The target is a bacterial MoaD/ThiS family protein.

Target sequence: MITIDLKLFVTLSKYLPEDGGCLEIQKGTTVENLILDFGIPLDLVKLIFINGKKEDLGYQLDHNDRVGLFPPVGGG

Starting nanobody, numbered sequentially along the chain: EVQLLESGGGEVQPGGSLRLSCAASGFTISDTAMSWYRQAPGKQREWVSTINIFGSINYAESVKGRFTISRDNAKNTLYLQMSSLRAEDTAVYYCATYLAPDGSPPKGTLYRYWGQGTLVTVKP

Predicted structure:
Amino acid sequence: MITIDLKLFVTLSKYLPEDGGCLEIQKGTTVENLILDFGIPLDLVKLIFINGKKEDLGYQLDHNDRVGLFPPVGGG
Amino acid sequence: EVQLLESGGGEVQPGGSLRLSCAASGFTISDTAMSWYRQAPGKQREWVSTINIFGSINYAESVKGRFTISRDNAKNTLYLQMSSLRAEDTAVYYCATYLAPDGSPPKGTLYRYWGQGTLVTVKP
């Protein structure tokens, strides 16, 4: 088991009551797995930041990772 | 006390159908995303399907068109209707969610909760 901190930004915040939080997850969990577990549509997650660095859906999470998920924003 | 109790497993012929139930207590199932997972003997647990708080649904590719997730909020119960069952669907099926320890809607530190599982065996 590992612990990560998840933050859902803008319109994604409605998928968790306090914009996310600390999660206890299984080793080997990817960002995609988290998105699926919370029922967030994959096409609504445009940017993924791990510890301030952009990453992909396939990123395997590590202990104490800080995860930020961002949706598409208007105006392009 | 948060509890998840699966039922409805059993033995079935290939091509058959089963409906699994996951009775939840200690929290309201519509307050959180609810998932089904399965674990075949000797294999890692794999994701099957999730229904989110808005009722939107996703399925693993291996089960699309054959399995249907649903929930009955009045009974606080999650369902998995399985059809066109195949030998590779043989597994222990679990329901799962993330919740705060007191069963309140997901906030603060969230923990993974699993049921004890129900066995589905698809006979040769």

All structures and binding outcomes here are predictions from modeled complexes, not measurements.

## Mutant 1: Thr50Glu

Thr50, in the binder's CDR2 loop, hydrogen-bonds to the backbone of target Leu36. How would binding shift with Thr50Glu?

Result: It is predicted to weaken sharply, so the starting design remains the baseline. No reliable bound arrangement emerges. The longer, charged glutamate probably cannot fit where threonine's hydroxyl meets the backbone.

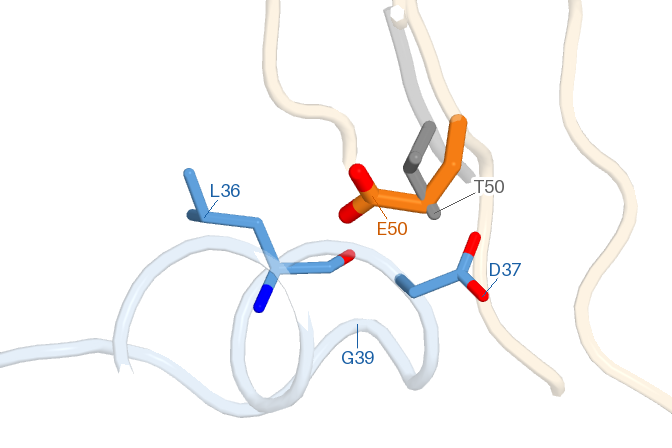
Thr50Glu, with the old side chain in gray, the new one in orange, and target Leu36, Asp37 and Gly39 in blue. These views use one predicted model apiece and draw its polar contacts as dashes; the discussion ignores those that don't recur across predictions.

## Mutant 2: Lys107Glu

Lys107 in CDR3 rests against target Glu18. Is binding preserved, improved or reduced after Lys107Glu?

Result: Predicted binding is reduced, and lysine stays. Glu107 makes no lasting target contact, plausibly because the two negative charges repel.

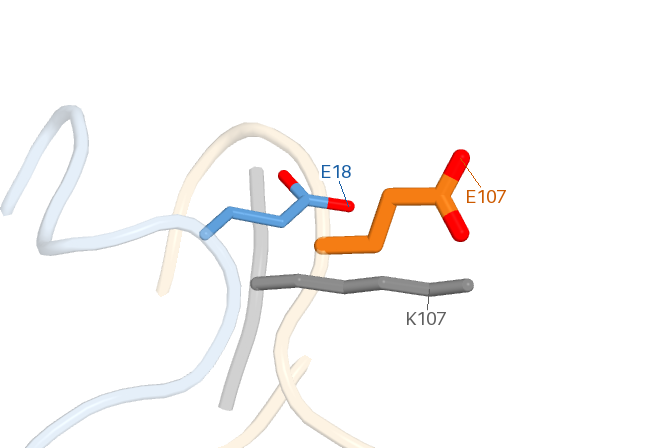
Lys107Glu beside target Glu18.

## Mutant 3: Thr109Phe

Thr109 in CDR3 touches target Cys22. Should we worry that Thr109Phe might wreck binding?

Result: No, predicted binding hardly changes, and the baseline stands. Phe109 touches target Thr3 as well as Cys22, and binder Tyr98 picks up target Leu23, without evident benefit.

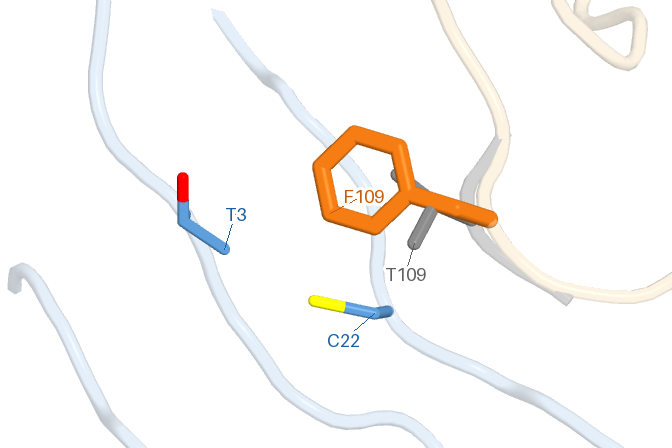
Thr109Phe with target Thr3 and Cys22.

## Mutant 4: Asn58Leu

Asn58 in CDR2 only grazes target Ile40. How does Asn58Leu stack up against the baseline?

Result: It comes out ahead in predicted binding and becomes the baseline. Leu58 nestles against target Gly39, Ile40 and Pro41, a nonpolar stretch of loop that likely suits leucine better than a polar amide.

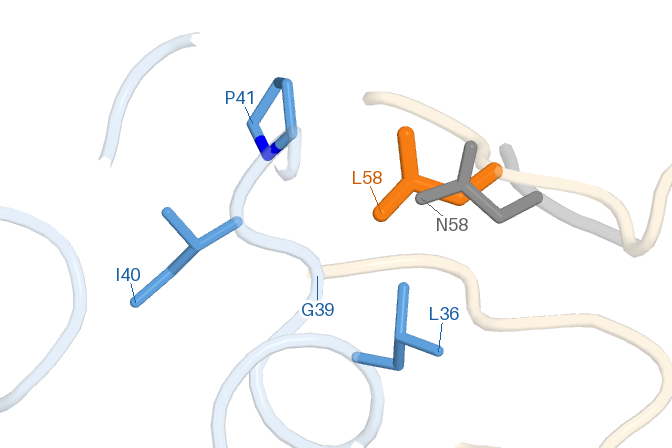
Asn58Leu with target Leu36, Gly39, Ile40 and Pro41.

## Mutant 5: Ile57Pro

Ile57 in CDR2 has no stable contact with the target. How does Ile57Pro compare with the baseline in affinity?

Result: It is predicted to outperform the baseline and is kept. Pro57 also stays off the target, though binder Lys107 regains contact with target Glu18. Proline may stiffen CDR2 in a useful shape.

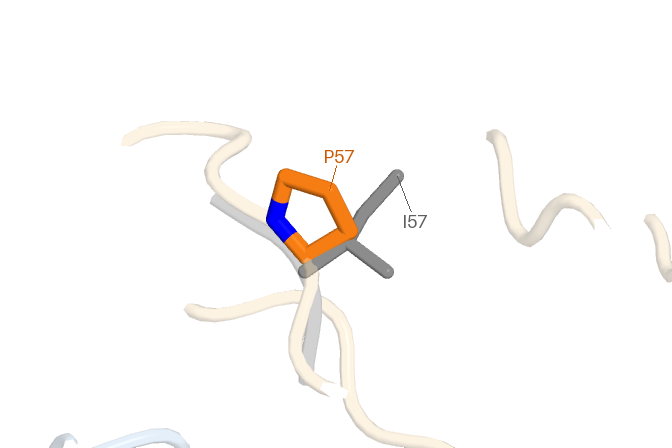
Ile57Pro, with no target residue near enough to draw.

## Mutant 6: Leu99Tyr

Leu99 in CDR3 makes no consistent target contact. Say we introduce Leu99Tyr: gain, loss or no real change?

Result: No real change is predicted, so leucine stays. Tyrosine does not engage the target either.

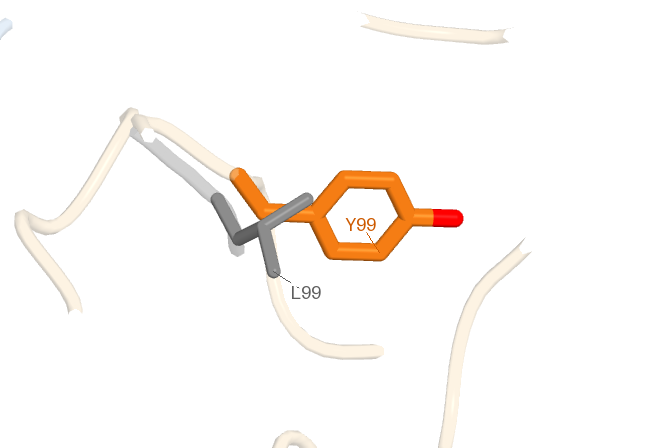
Leu99Tyr, with no target residue close enough to show.

## Mutant 7: Lys107Asn

Binder Lys107 lies against target Glu18. How would binding shift with Lys107Asn?

Result: It is expected to hold steady, and the baseline is unchanged. Asn107 only brushes Glu18. Losing the positive charge seems harmless, which suggests that glutamate's penalty comes from adding a negative one.

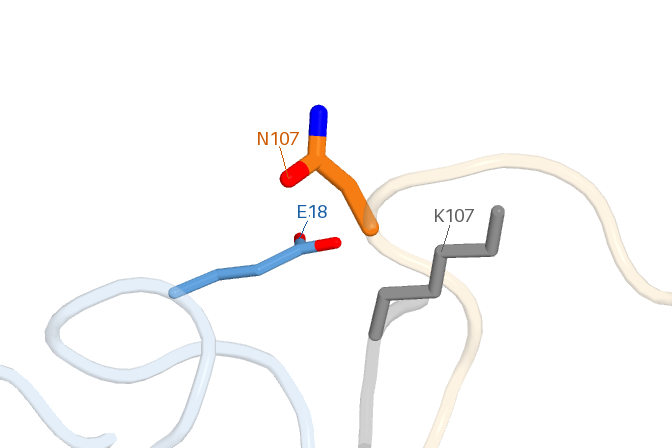
Lys107Asn near target Glu18, with the old binder overlaid on the new pose.

## Mutant 8: Asn52Ser, Phe54Val and Tyr111Arg

In CDR2, Asn52 touches target Tyr15 and Gly39, hydrogen-bonding to the latter's backbone, while Phe54 meets target Lys14 and Tyr15. In CDR3, Tyr111 touches target Glu24. Is binding preserved, improved or reduced by Asn52Ser, Phe54Val and Tyr111Arg together?

Result: Predicted binding improves, and all three join the baseline. Ser52 keeps both neighbors but loses the hydrogen bond, Val54 retains only Lys14, and Arg111 adds a salt bridge to Glu24. Binder Ile53 and Thr109 also gain contact with target Pro17 and Glu24, respectively. The charge pairing may help, but no single substitution can take the credit.

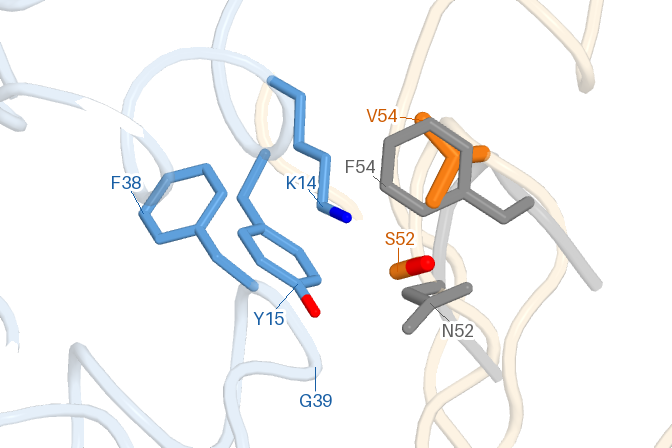
Asn52Ser and Phe54Val with target Lys14, Tyr15, Phe38 and Gly39.

## Mutant 9: Leu58Tyr

Binder Leu58 now sits against target Leu36, Gly39 and Pro41. Is Leu58Tyr cause for concern?

Result: Yes, binding is predicted to worsen, so leucine stays. Tyr58 loses Leu36, although binder Val54 gains target Tyr15 and binder Thr109 gains target Leu23. The large, flat ring probably fits this patch less snugly.

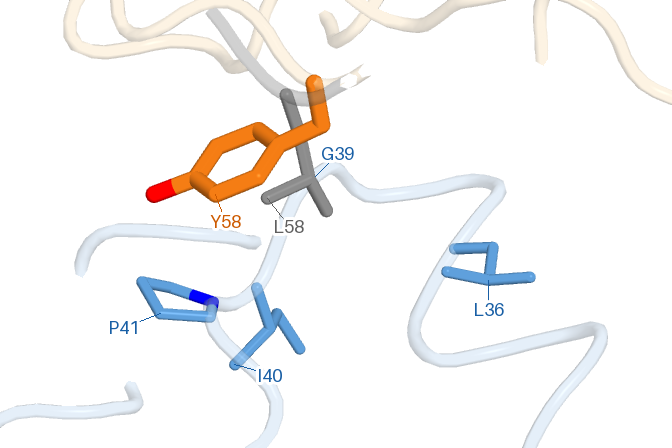
Leu58Tyr with target Leu36, Gly39, Ile40 and Pro41.

## Mutant 10: Ile53Tyr

Ile53 in CDR2 contacts target Tyr15 and Pro17. How does Ile53Tyr measure up to the baseline?

Result: It falls behind in predicted binding and is dropped. Tyr53 holds only Pro17, and binder Val54 loses target Lys14. The extra bulk may nudge CDR2 away from that target helix.

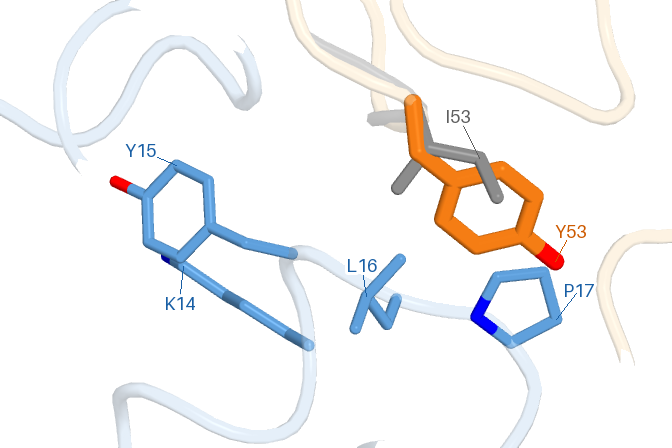
Ile53Tyr with target Lys14, Tyr15, Leu16 and Pro17.

## Mutant 11: Tyr98Leu

Tyr98 in CDR3 spans target Leu23, Ile25, Asp37 and Phe38. How does the affinity of Tyr98Leu compare with the baseline's?

Result: It is predicted to fall far short, and tyrosine stays. Leu98 reaches only Phe38, while binder Thr109 and Arg111 lose their packing against target Cys22 and Glu24, respectively. Leucine seems too small to bridge the target's strand and helix.

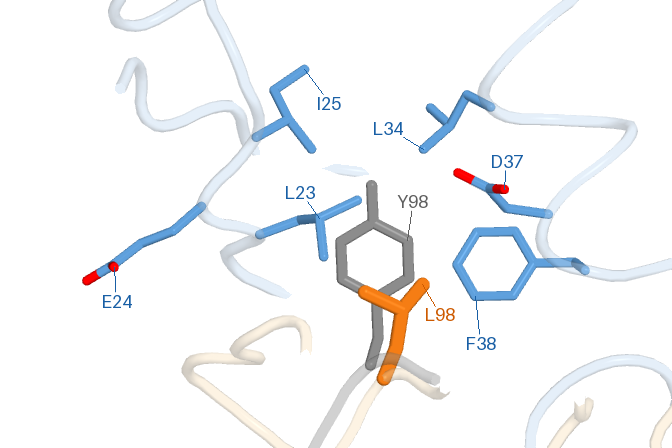
Tyr98Leu with target Leu23, Glu24, Ile25, Leu34, Asp37 and Phe38.

## Mutant 12: Leu99Tyr

Binder Leu99 still lacks a lasting target contact. Say we put Leu99Tyr into the current baseline: gain, loss or no real change?

Result: A gain is predicted, and Tyr99 is carried forward. It has no stable target contact itself, but binder Thr109 gains target Leu23 while binder Pro106 loses target Pro17. These shifts do not clearly explain the gain. The contrast with mutant 6 suggests that the effect depends on the substitutions adopted in between.

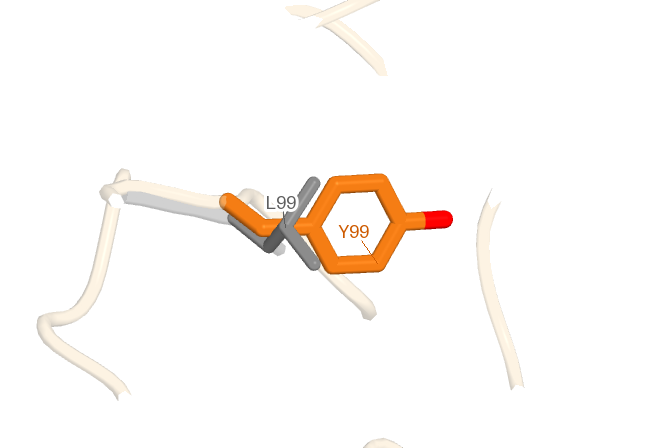
Leu99Tyr, with no target residue within drawing distance.

## Mutant 13: Pro105Ser

Pro105 in CDR3 skims target Glu18, Gly20 and Gly21. How would binding respond to Pro105Ser?

Result: It is predicted to stay about level, and proline remains. Ser105 gives up those faint contacts and binder Thr109 loses target Glu24, so these contacts probably contribute little.

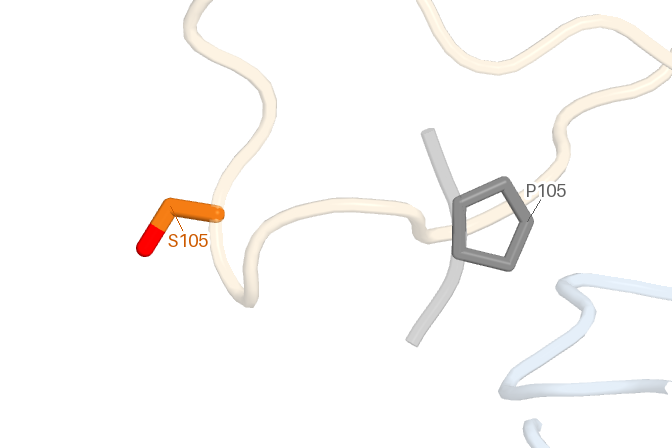
Pro105Ser, with the old binder overlaid on the new pose and no target residue near enough to draw.

## Mutant 14: Val54Thr

Binder Val54 now only brushes target Lys14. Does Val54Thr preserve, improve or reduce binding?

Result: Predicted binding is preserved, and the baseline stands. Thr54 touches Lys14 just as lightly, and binder Tyr98 gains target Leu34. A similarly shaped polar residue seems acceptable at such a marginal contact.

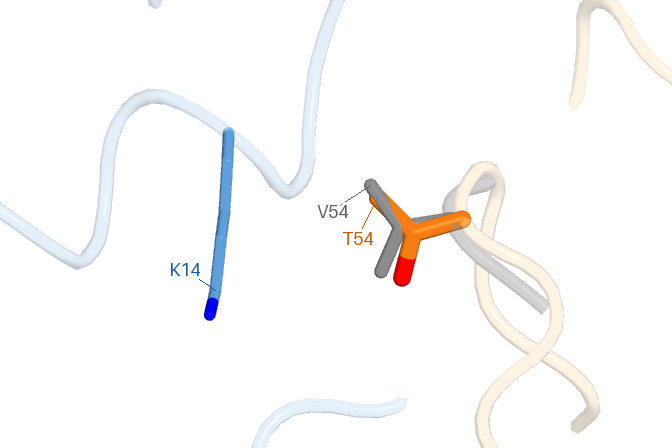
Val54Thr beside target Lys14.

## Mutant 15: Ala33Ser, Ser52Leu and Thr109Trp

Ala33 in CDR1 touches target Phe38, binder Ser52 meets target Tyr15 and Gly39, and binder Thr109 lies along target Cys22, Leu23 and Glu24. Should we worry about combining Ala33Ser, Ser52Leu and Thr109Trp?

Result: Yes, predicted binding is much worse, and none is kept. The complex cannot be modeled with confidence. Crowding by leucine or tryptophan, or a hydroxyl against Phe38, could be responsible, but their effects cannot be separated.

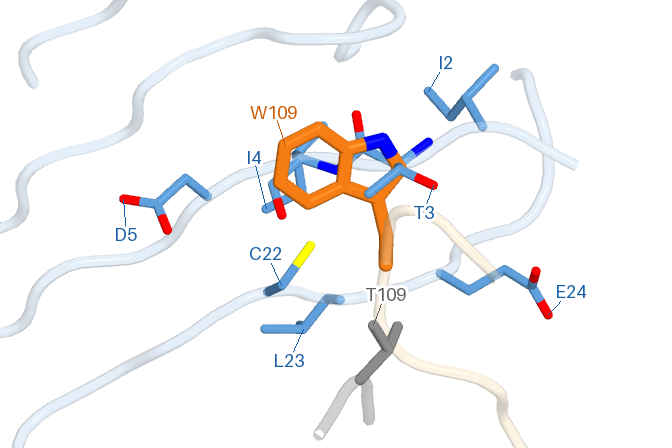
Thr109Trp overlaid on the earlier pose, with target Ile2 through Asp5 and Cys22 through Glu24.

## Mutant 16: Tyr98Phe

Binder Tyr98 rests on target Ile25, Asp37 and Phe38. Where does Tyr98Phe stand against the baseline?

Result: Roughly level in predicted binding, so tyrosine stays. Phe98 keeps the same partners. Given leucine's poor showing, the aromatic ring appears to matter much more than the hydroxyl.

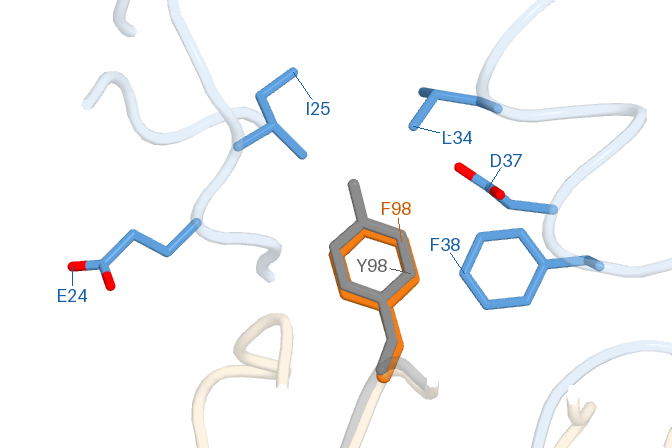
Tyr98Phe with target Glu24, Ile25, Leu34, Asp37 and Phe38.

## Mutant 17: Ser52Val

Binder Ser52 sits against target Tyr15 and Gly39. How does Ser52Val compare with the baseline in affinity?

Result: Predicted affinity is far lower, and serine stays. Val52 keeps only Gly39, and binder Ile53 loses target Pro17. Since asparagine and serine are both accommodated, valine's nonpolar character or its branching near the backbone is the likely problem. This also casts suspicion on Leu52 in mutant 15.

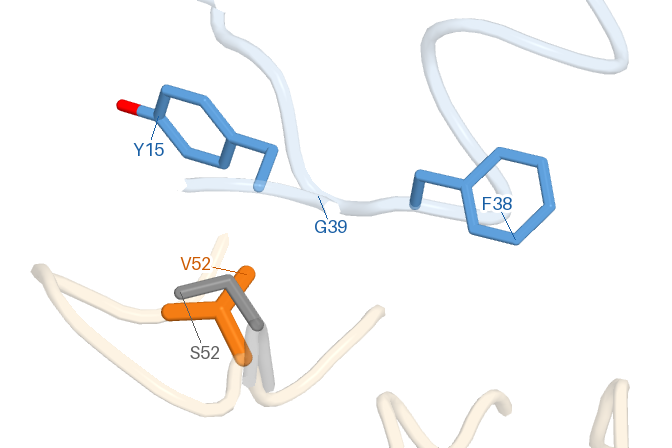
Ser52Val with target Tyr15, Phe38 and Gly39.

## What the predictions favor

The best design is mutant 12, predicted to bind far better than the start. It carries Asn52Ser, Phe54Val, Ile57Pro, Asn58Leu, Leu99Tyr and Tyr111Arg, and its interface is modeled with confidence.

Final sequence: EVQLLESGGGEVQPGGSLRLSCAASGFTISDTAMSWYRQAPGKQREWVSTISIVGSPLYAESVKGRFTISRDNAKNTLYLQMSSLRAEDTAVYYCATYYAPDGSPPKGTLRRYWGQGTLVTVKP

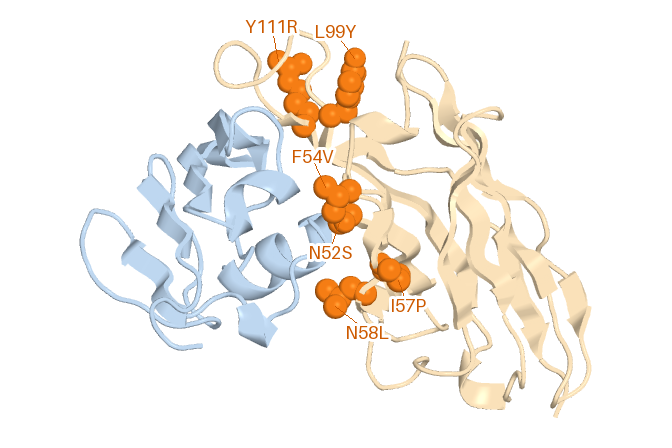
The final complex, with the target in pale blue, the binder in pale orange and changed side chains as orange spheres.

The predictions favor an aromatic ring at binder position 98, spanning target Ile25, Asp37 and Phe38. In CDR2 they favor a small polar residue at 52, with medium-sized aliphatic side chains at 53, against target Tyr15 and Pro17, and at 58, against target Leu36, Gly39 and Pro41. Binder Thr50 is worth keeping for its hydrogen bond to the target backbone. Pro57 and, in the later background, Tyr99 seem to help the binder indirectly, while positions 54, 105, 107 and 109 tolerate some variation.

Other modeled contacts persist but are not tested individually. Binder Leu110 pairs backbone to backbone with target Cys22 and Glu24, and target Asp37 takes a hydrogen bond from binder Tyr37 and a salt bridge from binder Arg112. The binder's Ala33, Trp47 and Arg111 rest on target Phe38, Leu36 and Glu24, respectively.

In the binder, the predictions argue against glutamate at 50 or 107, valine at 52, tyrosine at 53 or 58, and giving up the ring at 98.